Researcher: The target is an ArsR/SmtB family transcription factor from Rhizobium rhizogenes: MIENDIFRALADPTRRAIFEKLAAGSTNASALREGMEISQPAMSQHLSALRSAGLIKDERQGRFVNYEVDPDGLALIAQWLAKYRAYWPARIDALKLLLKDMDQ

The starting binder is a nanobody, numbered sequentially along its chain: QVQLVESGGGLVQPGGSLRLSCAASGFAFLLFDVNWYRQVPGQGLEWVTSIDVVGITKYADSVKGRFTVSRDNPKSTVSLQMNSLKPEDTGVYYCMAIGFLTGEIKHWGQGTQVTVSS

This is the structural model for those sequences.
């Protein structure tokens, strides 16, 4: 069950923000750090954790590395969202609020 | 490269119908809630409807029973079926995608004109 790996990786509010930025468009580590107050080593550790959970993948473009959402990881999130709706349709709003509270 | 493009606007008589479409590209659409807003002449931007990542819909009281929003994640599209149109529905309709995980990332379309007039 890799659902647990995904949630473990997304428990960190910084990793959730990084993942959503990549969901909004692929980019490199320097562009991700713009507007975030984290060091390059911390960003590297976050990206490694997201990649290890199967949520993102890297793509080498010459000397540069771009990151993007991994379609396989995205499909697992989609399956989990569909399962959650099937069992607890009224609870999805509560889940969204819980995720926002994890930022604190 | 990120795009949201609305289409389907036009001129229609009162009581008529229109179907708007919002086509997304360049981002992981299934992780975004989608909202429709409209800019009514002489008024501010008004929220019309939403559909979240799992397909739960909400509607403004002024459009309930007349408008239906749906999404097709494989095609990365949202549709807004507008029935029983009234002159007060006239405006520019925008789709807006907002990231479900943080609620902080927003993508806006350019808008499509809907005119309800005899």

Where does it sit?

Modeller: On a mostly helical surface. CDR1 lies against the target's F19, A23, A24 and L74, CDR2 reaches L81, R85 and K96, and CDR3 gathers around E20. All structures and binding changes here are computational predictions, not observations. Each candidate is compared with the baseline, the best design so far.

Researcher: Take V54F with I56R, in CDR2. V54 rests on the target's L81, R85 and I92, and I56 grazes R85 and P89. Does the pair help, hurt or do neither?

Modeller: It is predicted to hurt. No reliable binding arrangement emerges, so neither substitution can be singled out.

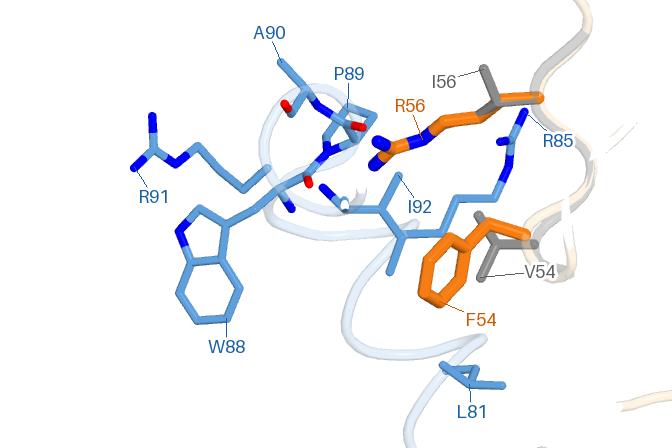
V54F and I56R overlaid on the starting pose near the target's L81, R85 and I92, with old side chains gray, new ones orange and target residues blue. Throughout, dashed lines are the polar contacts of just the one model drawn; a bond that most other predictions lack is treated as absent in the text.

Researcher: In CDR1, L30 contacts the target's L74 and A78, and F32 covers A23 and A24. Do L30V and F32Y strengthen the hold?

Modeller: No, predicted binding weakens, and the placement becomes uncertain. Valine's shorter reach or tyrosine's hydroxyl may suit these nonpolar patches poorly.

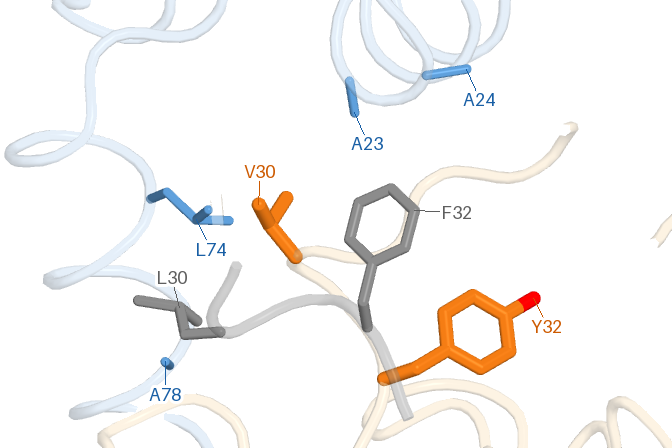
L30V and F32Y with the target's A23, A24, L74 and A78.

Researcher: F27 leans on the target's A24. Does F27Q, with L30I at the L74 and A78 contact, make the binder stickier?

Modeller: No, less sticky in the model, with no dependable pose. Losing an aromatic contact could matter, but the two effects are entangled.

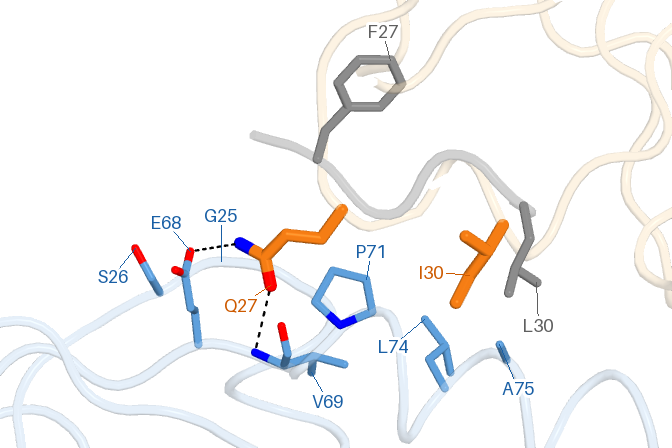
F27Q and L30I near the target's G25, L74 and A75.

Researcher: In CDR3, F100 touches the target's K96 and makes a backbone hydrogen bond to E20. How does F100Y rate?

Modeller: It hurts predicted binding and leaves the pose unsettled. Only a hydroxyl is added, so this spot may tolerate polar groups poorly.

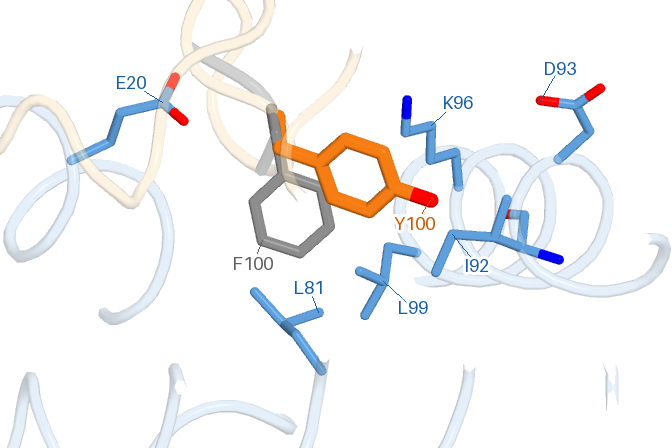
F100Y overlaid on the starting pose among the target's E20, L81, K96 and L99.

Researcher: The binder's G26 skims the target's A24 and G25. Does G26Y, with L30F against L74 and A78, tighten the grip?

Modeller: No, the predicted grip loosens, and the docking is unclear. Either new ring might crowd CDR1.

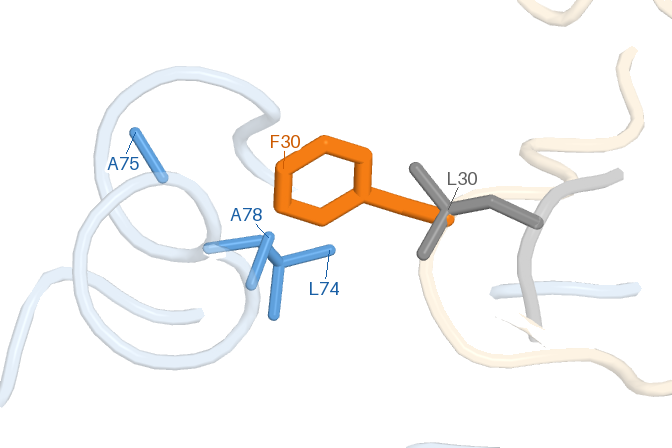
L30F beside the target's L74, A75 and A78.

Researcher: A28 nestles against the target's A23 and L74, hydrogen-bonding to A23 backbone to backbone, while G55 brushes R85. Are A28I and G55E stickier?

Modeller: Less sticky, by prediction, and without a trustworthy pose. A larger residue at 28 may push those backbones apart, though G55E could contribute.

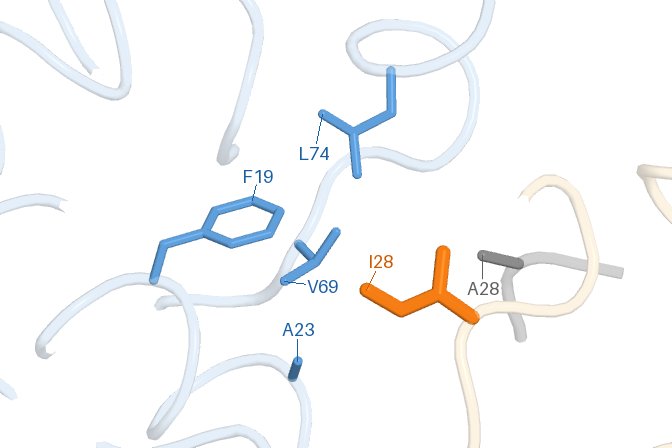
A28I with the target's F19, A23, V69 and L74.

Researcher: How would you rate G55P alone, at that light contact with the target's R85?

Modeller: The model says it hurts, and cannot place the binder with confidence. Proline restricts the backbone and lacks an amide hydrogen, which may distort the CDR2 turn.

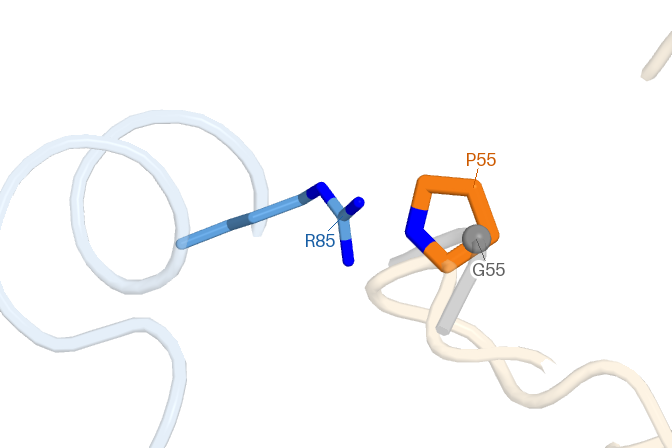
G55P overlaid on the starting pose beside the target's R85.

Researcher: D52 forms a salt bridge with the target's K96 but sits near the like-charged D93. Does D52S, with G26D beside A24 and G25, strengthen binding?

Modeller: No, computed binding is weaker, with no clear pose. Serine would remove the repulsion but also the salt bridge, possibly a poor trade. G26D's share is unknown.

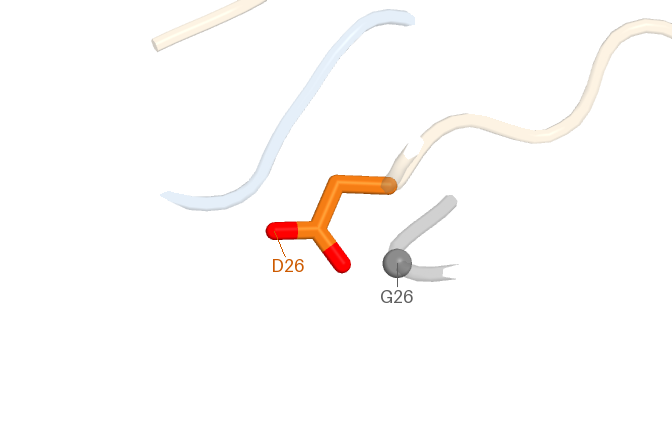
G26D, with no target residue close enough to be drawn.

Researcher: L101 lies on the target's F19 and E20, with a backbone hydrogen bond to E20. Is L101I stickier?

Modeller: No, it is predicted to be less sticky, and its position is uncertain. Isoleucine is similarly hydrophobic but branches nearer the backbone, so shape probably matters.

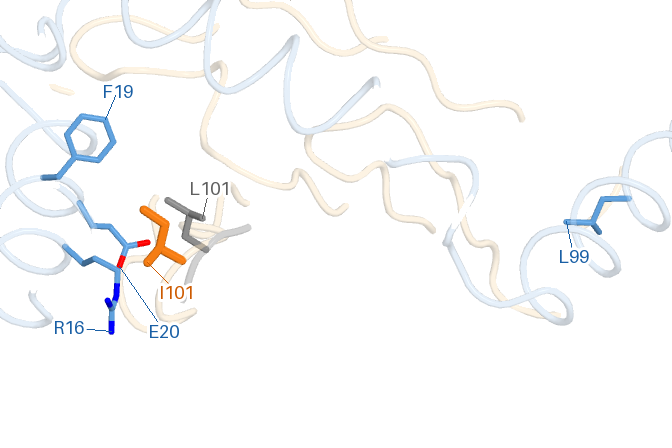
L101I with the target's R16, F19, E20 and L99.

Researcher: Consider V54F, at the target's L81, R85 and I92, with E104R, where the glutamate only grazes the target's E20. Help, hurt or neutral?

Modeller: It is predicted to help and becomes the baseline. F54 keeps L81, I92 and the backbone hydrogen bond to R85, and adds the target's W80, L95 and K96. The binder's D52 settles against K96 and clears D93. R104 still only grazes E20. The ring plausibly fills a hydrophobic hollow, while arginine may suit the acidic neighbour, but neither substitution is isolated.

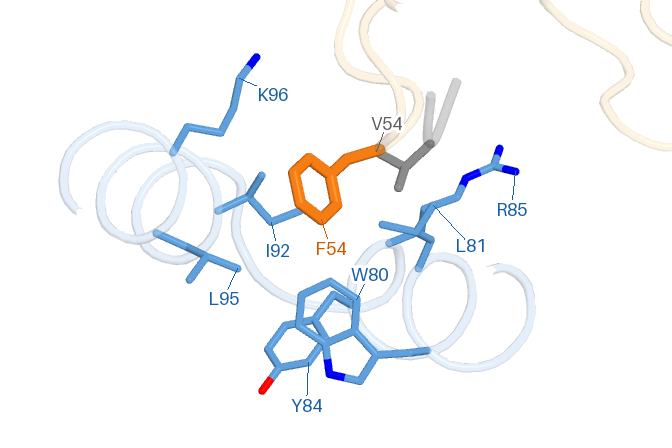
V54F among the target's W80, L81, R85, I92, L95 and K96.

Researcher: On that baseline, does L101N strengthen the hold where leucine meets the target's F19 and E20?

Modeller: No, predicted binding is far weaker, and no convincing pose remains. Taken with L101I, this suggests the site needs both leucine's shape and its nonpolar surface.

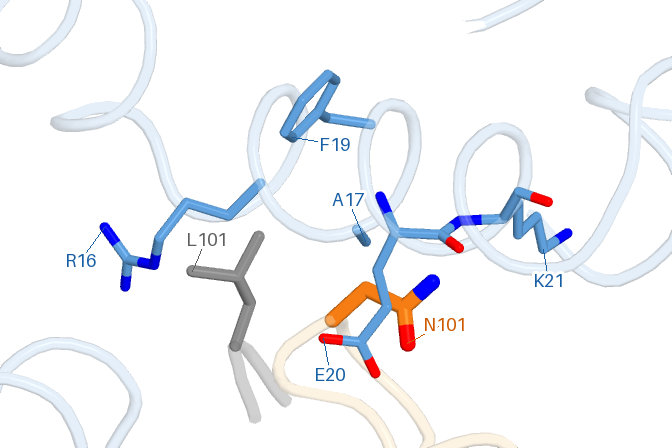
L101N overlaid on the baseline pose near the target's F19 and E20.

Researcher: Is the binder stickier with G26E, bordering the target's A24 and G25, and L30I, facing L74 and A78?

Modeller: No, less sticky in the prediction. Both positions keep their contacts, and the binder's Q3 gains a hydrogen bond to the target's A24 backbone. However, D52 loses its contact and salt bridge with K96, and F54 leaves I92. A CDR1 change may thus shift CDR2's seating.

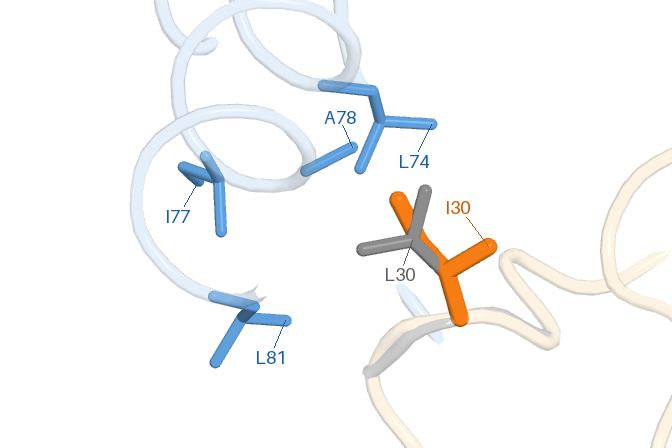
L30I with the target's L74, I77, A78 and L81.

Researcher: How does G55S rate, where glycine just reaches the target's R85?

Modeller: Neutral in the model, so the baseline stays. Serine touches R85 just as lightly. The turn seems to accept a small side chain, though it gains nothing.

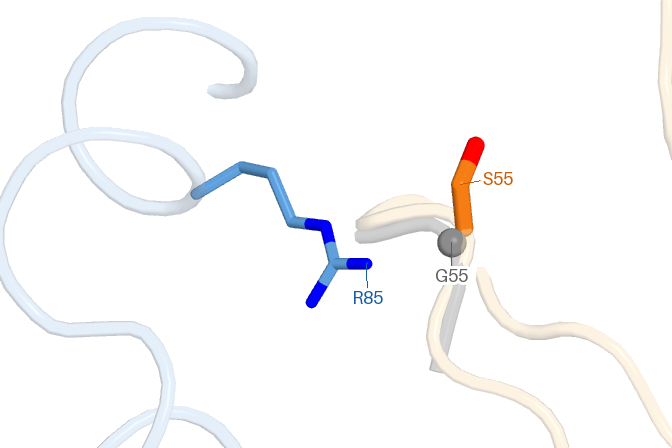
G55S beside the target's R85.

Researcher: I105 in CDR3 sits against the target's E20, K21 and A24. Does I105N strengthen binding?

Modeller: Yes, predicted binding is far stronger, and this is the new baseline. Asparagine keeps those contacts and adds a hydrogen bond to E20, while the binder's H107 comes to rest on A24. An amide probably suits this charged patch because it can donate to the carboxylate, which isoleucine's side chain cannot.

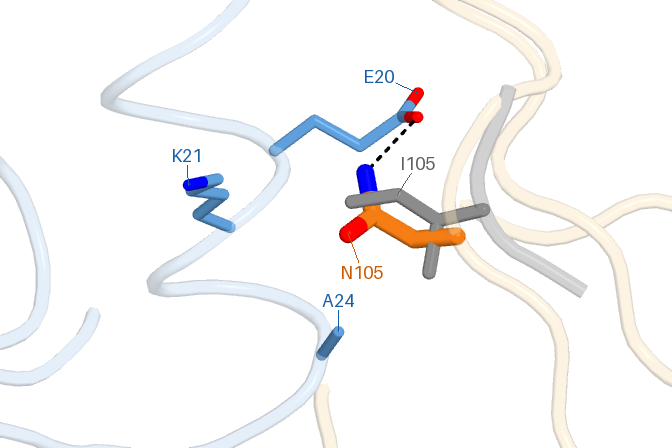
I105N with the target's E20, K21 and A24.

Researcher: L30 contacts the target's L74 and A78, and I56 now brushes R85 and I92. Do L30M and I56R make it stickier?

Modeller: Yes, stickier by prediction, and both carry forward. M30 also reaches the target's I77, perhaps because a flexible, unbranched chain follows that surface well. R56 lies on I92 and forms a salt bridge with D93, despite nearing the positive K96. The binder's T102 also gains contact with R16. Either substitution could supply the benefit.

Researcher: Yet V54F and I56R fare worse together on the starting design.

Modeller: The contacts don't explain that. The other substitutions now present may matter.

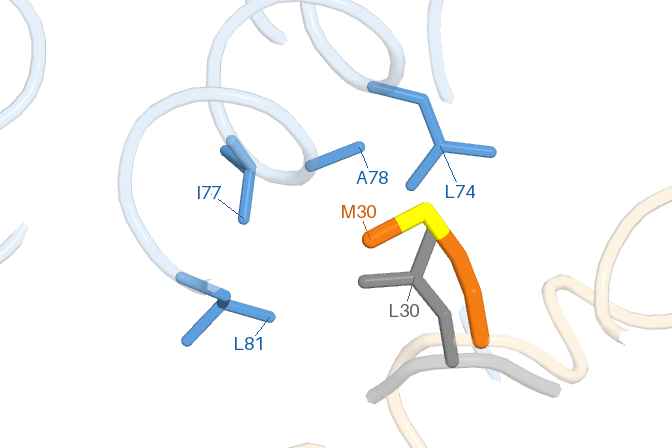
L30M with the target's L74, I77, A78 and L81.

Researcher: T102 touches the target's R16, A17 and E20, hydrogen-bonding to E20 through backbone and side chain. Rate T102Y with A28M, at the close contact with A23 and L74.

Modeller: They are predicted to hurt badly, leaving no credible pose. Both put bulk into snug positions, and tyrosine probably cannot reproduce threonine's short hydrogen bond. Either could be responsible.

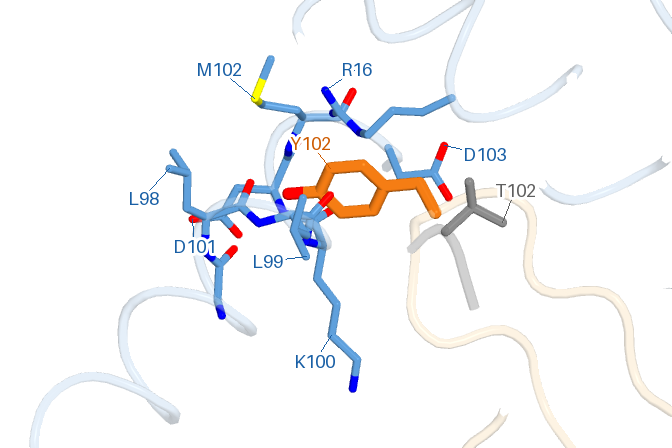
T102Y overlaid on the baseline pose near the target's R16, L99 and D103.

Researcher: Does T102G alone, at those R16, A17 and E20 contacts, firm up the hold?

Modeller: No, the modelled hold is much weaker, and the placement is unreliable. Glycine gives up the hydroxyl that bonds to the target's E20 and may loosen the loop, so threonine seems to offer more than compactness.

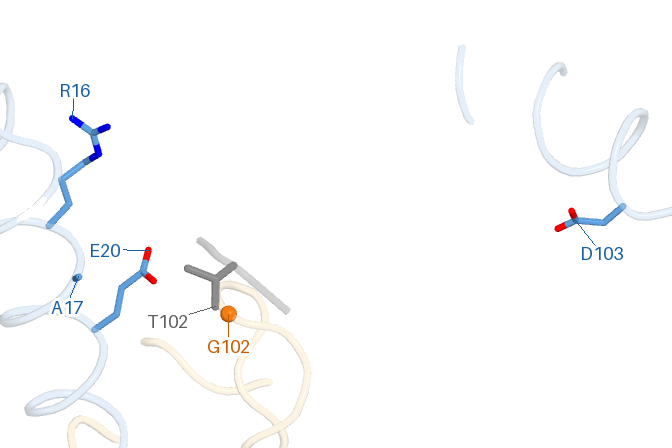
T102G with the target's R16, A17, E20 and D103.

Researcher: F100 now lies against the target's L81, K96 and L99, keeping its backbone bond to E20. Is F100R stickier?

Modeller: No, it is predicted to be far less sticky, with no settled pose. Arginine would put a positive charge beside the leucines and K96. Like F100Y, this points to a preference for a nonpolar ring.

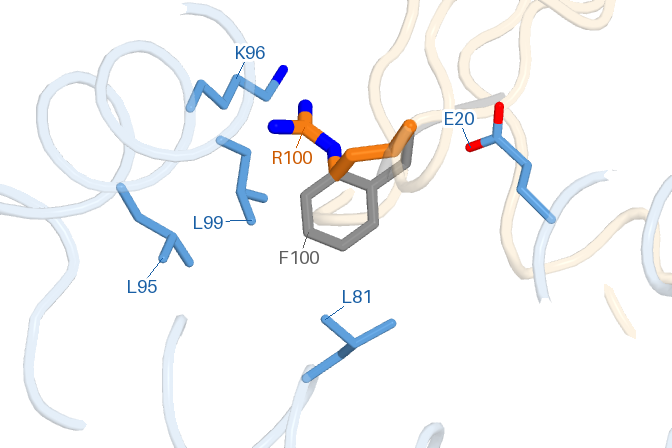
F100R overlaid on the baseline pose among the target's E20, L81, L95, K96 and L99.

Researcher: Which design comes out best?

Modeller: The one carrying L30M, V54F, I56R, E104R and I105N. It is predicted to bind far better than the start, with a confidently modelled interface: QVQLVESGGGLVQPGGSLRLSCAASGFAFMLFDVNWYRQVPGQGLEWVTSIDVFGRTKYADSVKGRFTVSRDNPKSTVSLQMNSLKPEDTGVYYCMAIGFLTGRNKHWGQGTQVTVSS

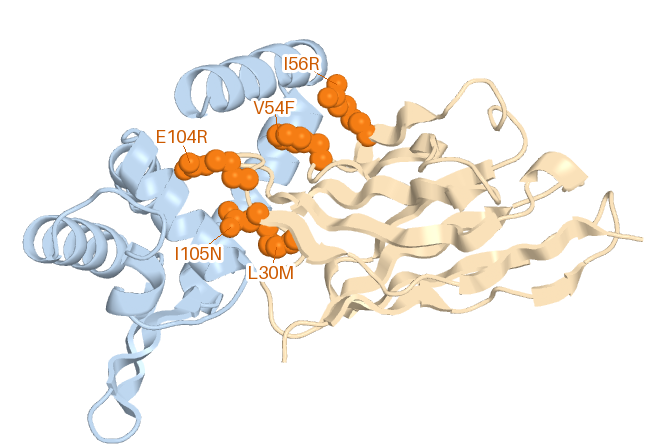
The whole final complex, target pale blue and binder pale orange, with side chains that differ from the start as orange spheres.

Researcher: So what does this target want from a binder?

Modeller: The predictions favor hydrogen bond donors around the target's E20: the backbone of binder positions 100 to 102, threonine at 102 and asparagine at 105. Its nonpolar surfaces suit phenylalanine at binder position 100, against L81 and L99, and leucine at 101, against F19. The best design also keeps a small A28 at the target's A23, flanked by F27, L31 and F32.

With less certainty, because they arrive in pairs, the predictions favor methionine at 30 toward the target's I77, phenylalanine at 54 toward L81 and I92, and arginine at 56 opposite D93. The binder's D33 and D52 supply matching charges for the target's K96.

They argue against polar groups at binder position 100, reshaping or adding polarity at 101, losing threonine at 102, proline at 55 and, more tentatively, bulk at 28.